Side-chain changes in a minibinder against a DUF4166 protein

The site on this DUF4166 domain-containing protein from Pseudomonadota posed a problem of covering bulky, oily side chains. Tryptophans and leucines were spread over strands, a helix and a loop, beside polar groups that would need partners if shielded from water. The binder was a helical miniprotein of 63 residues.

Target sequence: MTSLMQQALGADWDALPPALKAHYGSGRIRDVGHLDIAYPGFMQGYLSLLSLFGALVNRAGQQLSTIVDKQIEGGRQSWRRTITYPDGRIRRFNSHWIHAGGNRLIEFVNPVLGLEMVVAVRDGVLRYQGRRFVAKLGPWLLTIPENWVLGHTTIVETAIDDVRFRMDFRLTHPLFGEVFRYAGVFEARSEATTR

Starting binder: SKESLLMEMFWSFQAIRIFVQFKANGGKEKERKALLKFLDFAEENGSDEMKEFVKQVRDHVEQ

All structures and binding outcomes here were computed predictions, with no measured affinities behind them. At the outset, binder helices 1 and 3 lay across target Trp140, Trp148 and Leu175. Each trial was built on and compared with the current lead, initially the starting binder.

Trial 1. L5I/I16V/Q56N/H60M on the binder: predicted binding went down against the current lead. In helix 1, Leu5 had rested on target Asn147 and Leu175, while Ile16 only grazed the strands. In helix 3, Gln56 had hydrogen-bonded to target Thr143, and His60 to the backbone of target Leu141. The variant could not be placed reliably. A shorter amide and the loss of the imidazole may have cost those bonds, but no single change could be blamed.

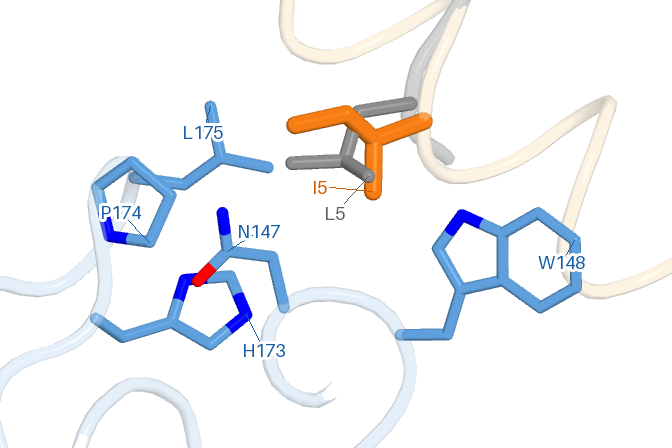
L5I near target Asn147, Trp148 and Leu175, with the old side chain gray, the new one orange and target residues blue. The close-ups each come from a single predicted structure, whose polar contacts are dashed; the text follows the consensus of the predictions, so the two can differ.

Trial 2. For M50F, predicted binding to the target was much lower. Met50, in binder helix 3, had pressed against target Trp148, and no dependable complex emerged with phenylalanine. Both residues are hydrophobic, so the likely problem was shape: a rigid ring cannot bend around an indole as methionine can.

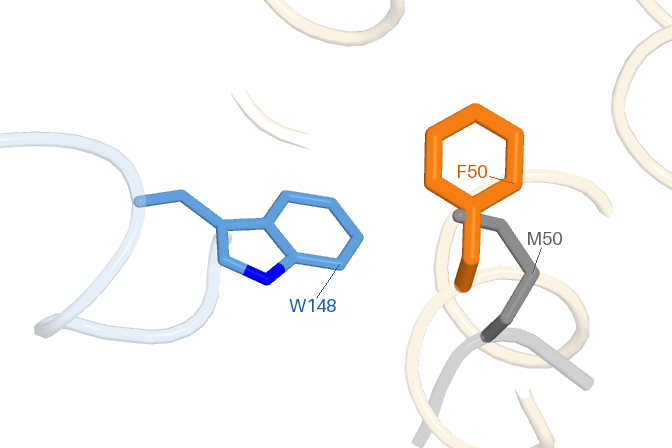
M50F beside target Trp148.

Trial 3. Looked at K2I, which was predicted to reduce binding. Lys2, at the beginning of binder helix 1, had leaned on target Leu175. The variant's position was uncertain. Lysine may have suited this edge by offering its carbon chain to the leucine while keeping its charge in water.

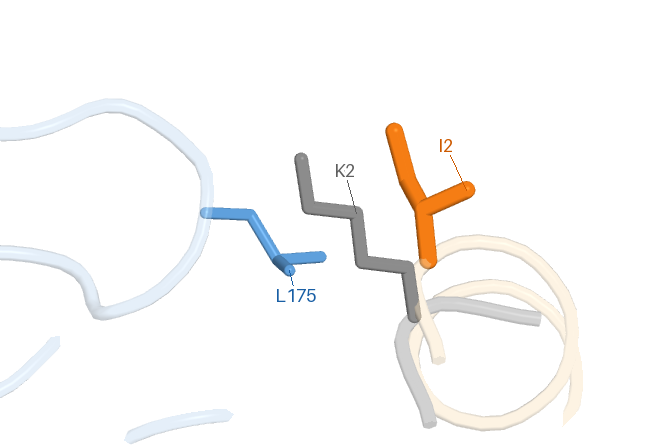
K2I beside target Leu175.

Trial 4. E49F on the binder: computed binding fell sharply. Glu49 in helix 3 had met target Pro145, and the new model was too doubtful to assign contacts. Removing a charge and adding an aromatic ring may have blurred the boundary between the binder's contact face and its water-facing surface.

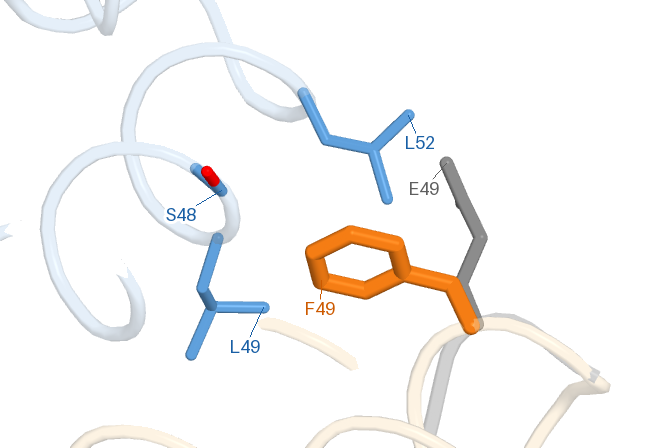
E49F with target Ser48, Leu49 and Leu52, the old binder laid onto the new pose.

Trial 5. For L5K/H60L, modelled binding was far lower. One change put a charge where binder Leu5 had touched target Asn147 and Leu175. The other removed the histidine that had lain on target Trp140 and bonded to the Leu141 backbone. Either could have mattered, and no trustworthy arrangement was obtained.

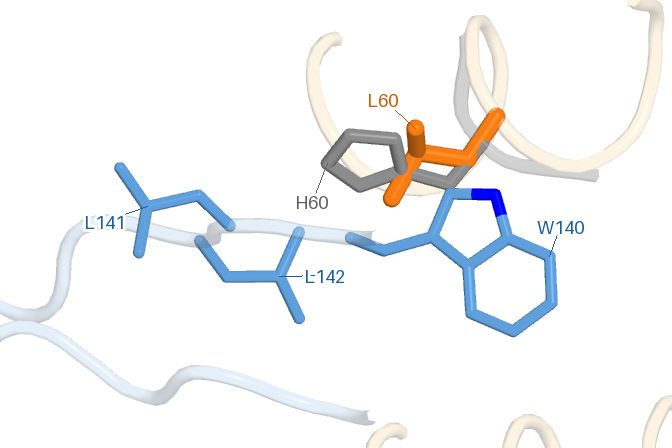
H60L with target Trp140, Leu141 and Leu142.

Trial 6. Looked at V57Y, and the prediction was a large reduction in binding. Val57 in binder helix 3 had only brushed target Leu142. The variant had no well-defined placement, but a light contact need not mean spare room, and tyrosine was plausibly too large.

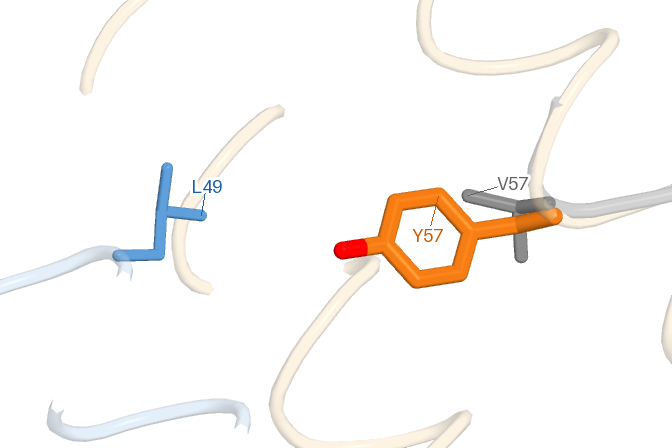
V57Y with target Leu49, the old binder superimposed on the new pose.

Trial 7. F53Q on the binder: predicted binding dropped steeply. Phe53 in helix 3 had joined Met50 against target Trp148, whereas the glutamine variant found no convincing fit. A polar amide probably made a poor substitute for a broad nonpolar ring beside the indole.

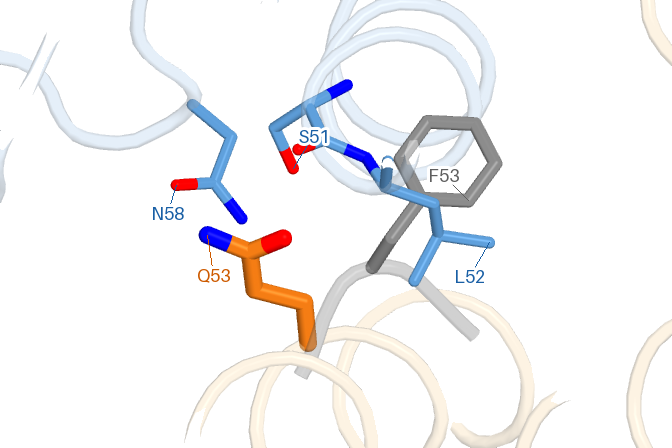
F53Q with target Ser51, Leu52 and Asn58, the old binder overlaid on the new pose.

Trial 8. For E8Y/E49T, computed binding was much lower. Binder Glu8 in helix 1 had flanked target Trp148, and binder Glu49 had touched target Pro145; the contacts of their replacements could not be trusted. The pair removed negative charge and put a β-branched residue into a helix, effects that this trial could not separate. The starting binder remained the current lead.

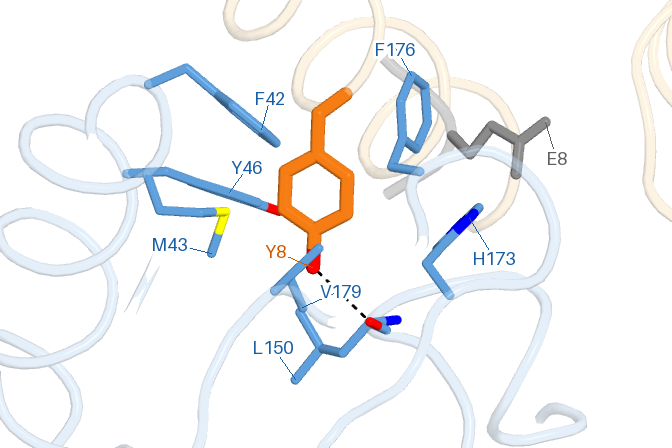
E8Y with target Phe42, Tyr46, His173 and Phe176, the old binder laid onto the new pose.

Trial 9. Looked at S12A/F13A/V20L/H60F, which was predicted to enhance binding. In binder helix 1, Ala12 kept serine's contact with target Trp148, position 13 had no lasting target contact before or after, and Leu20 lost valine's faint touch on target Leu137. Binder Phe60 stayed on target Trp140 but gave up the hydrogen bond to Leu141. Elsewhere, binder Met9 reached target His173, and binder Phe19 left target Trp140. The contacts did not single out a cause. All four changes were carried into the current lead.

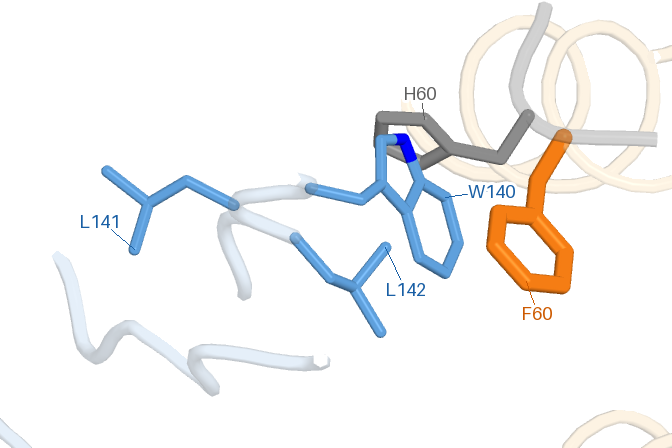
H60F with target Trp140, Leu141 and Leu142.

Trial 10. A12S on the binder: predicted binding was about flat against the current lead. Both small side chains sat against target Trp148, suggesting that the hydroxyl mattered little in this setting. Ala12 was kept.

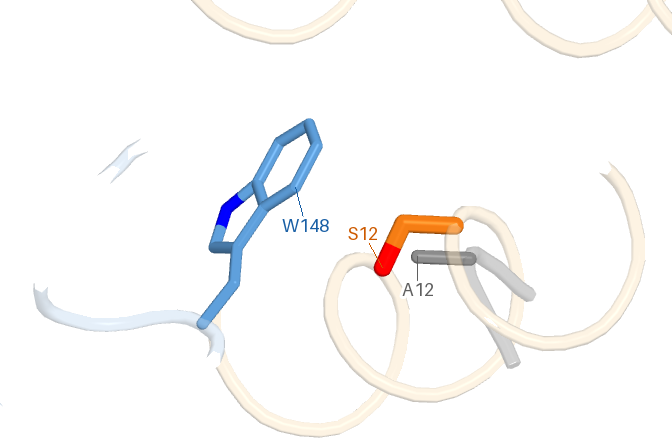
A12S beside target Trp148.

Trial 11. For F60H, modelled binding was roughly steady. Either ring lay against target Trp140, and binder Phe19 regained its contact with that tryptophan. Histidine did not recover its backbone hydrogen bond here. The two flat rings seemed to serve similarly, and Phe60 stayed.

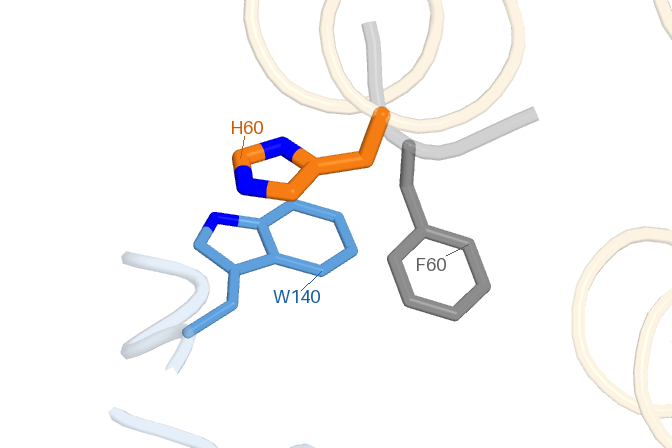
F60H beside target Trp140.

Trial 12. Looked at M50W, for which the predicted call was greatly reduced binding. Binder Met50 had fitted against target Trp148, and tryptophan left the complex unresolved. Together with M50F, this suggested a space suited to a flexible chain and too tight for an aromatic ring.

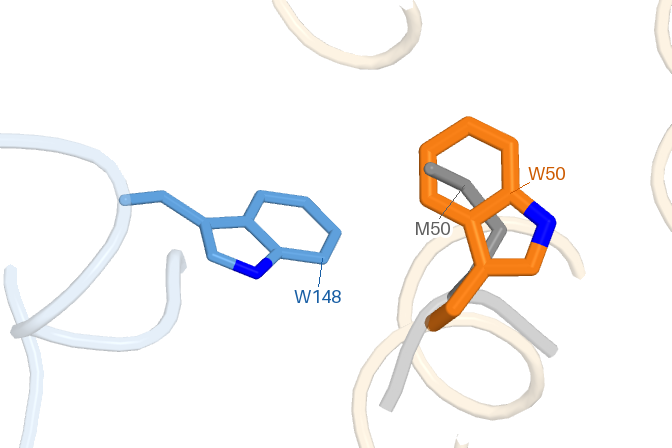
M50W beside target Trp148.

Trial 13. L5K on the binder: expected binding went far down. In the current lead, Leu5 had nestled against target Asn147, Pro174 and Leu175; with lysine, no reliable binding mode appeared. Now separated from H60L, this change was damaging by itself, probably because a charge was costly to bury against that largely nonpolar patch.

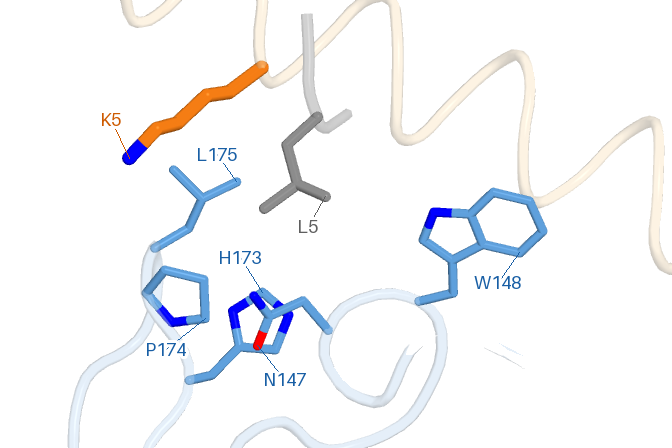
L5K near target Asn147, Pro174 and Leu175.

Trial 14. For S4Q, predicted binding was higher. Neither residue at this helix 1 position made persistent contact with the target. Elsewhere, binder Ile16 gained target Leu142, and binder Phe19 and Lys23 gained target Trp140, while binder Leu5 and Met9 lost target Pro174 and His173, respectively. Glutamine favors helices more than serine does, so an indirect effect on the helix and its seating was plausible. Gln4 entered the current lead.

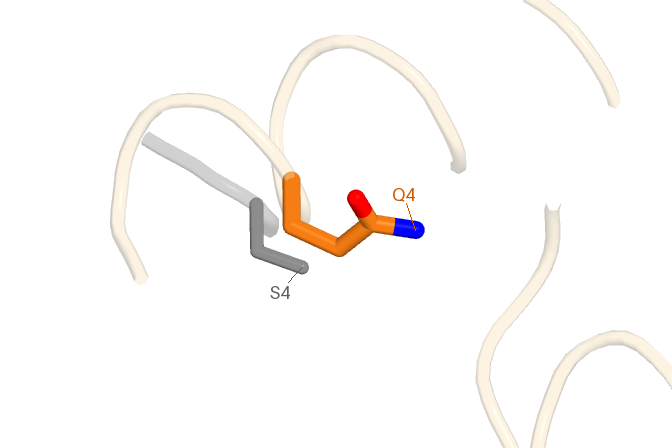
S4Q, with no target residue near enough to be drawn.

Trial 15. Looked at A12S again, now alongside Gln4, and it was predicted to enhance binding. Serine touched target Trp148 as alanine had, and binder Leu5 recovered target Pro174. Since the same change had been neutral in trial 10, its value appeared to depend on the surrounding sequence, for reasons the local contacts did not reveal. Ser12 was carried forward.

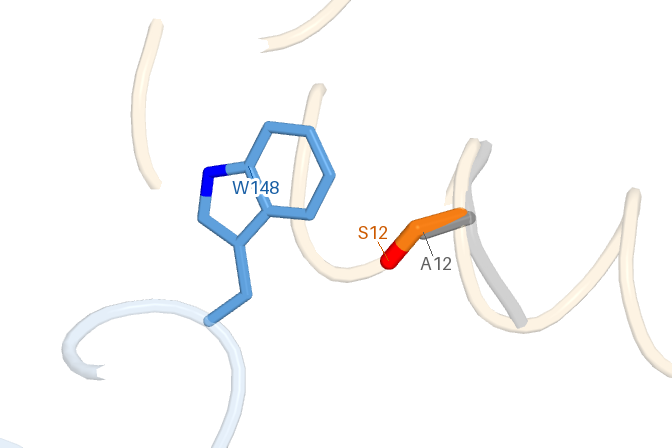
A12S next to target Trp148.

Trial 16. L20V/F60H on the binder: predicted binding went up. Leu20 had by then settled against target Leu137, which valine only skimmed. Binder Phe60 had covered target Trp140, Leu141 and Leu142; histidine kept Trp140 and Leu142 and hydrogen-bonded to the Leu141 backbone. Binder Val57 also took over from Ile16 against target Leu142. The smaller valine may have let histidine reach its partner, but F60H alone had been neutral in an earlier lead, so neither change could take sole credit. Both were kept.

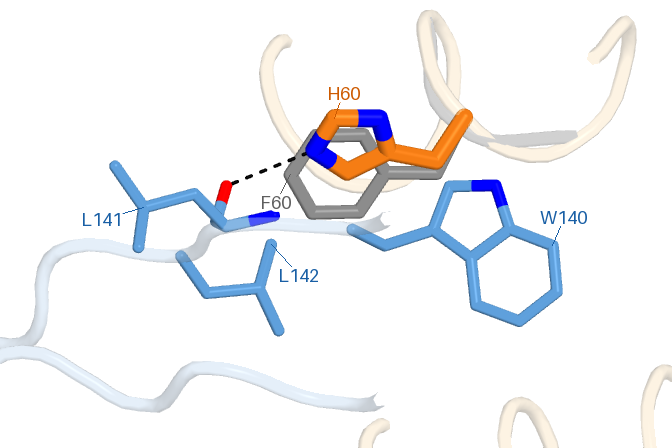
F60H with target Trp140, Leu141 and Leu142.

The design from trial 16 was the best overall: SKEQLLMEMFWSAQAIRIFVQFKANGGKEKERKALLKFLDFAEENGSDEMKEFVKQVRDHVEQ

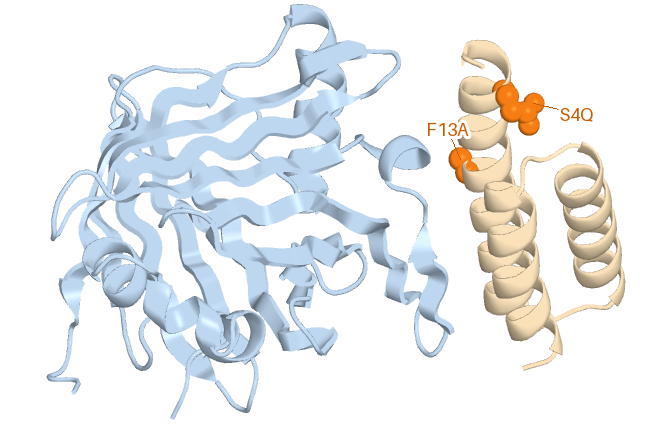
The whole final complex, with the target pale blue, the binder pale orange and the side chains changed by S4Q/F13A as orange spheres.

This design had a confidently modelled interface and far better predicted binding than the start. With positions 12, 20 and 60 restored, it differed only by S4Q/F13A. Neither position held a steady target contact, so the gain may have come from how helix 1 folded or sat. F13A was never tried alone.

Against this target, the predictions favored close, mostly nonpolar cover for Trp148: flexible Met50 and aromatic Phe53 from the binder, with a small residue at position 12, accompanied by Met9 and flanked by Glu8 and Glu49. At target Leu175, they favored a leucine at binder position 5, beside Leu6, with Lys2 at the edge. Along the target strands, the preferred design used binder Gln56 to hydrogen-bond with Thr143 and a compact Val57 against Leu142. Target Trp140 was met by binder Phe19, Lys23 and a flat ring at position 60, where histidine could also bond to the target backbone.

The predictions disfavored aromatic bulk at binder positions 49, 50 and 57, lysine at 5, a polar amide at 53 and isoleucine at 2. Oily as the site was, they favored keeping the fitted contact residues and placing helix-friendly side chains away from the interface.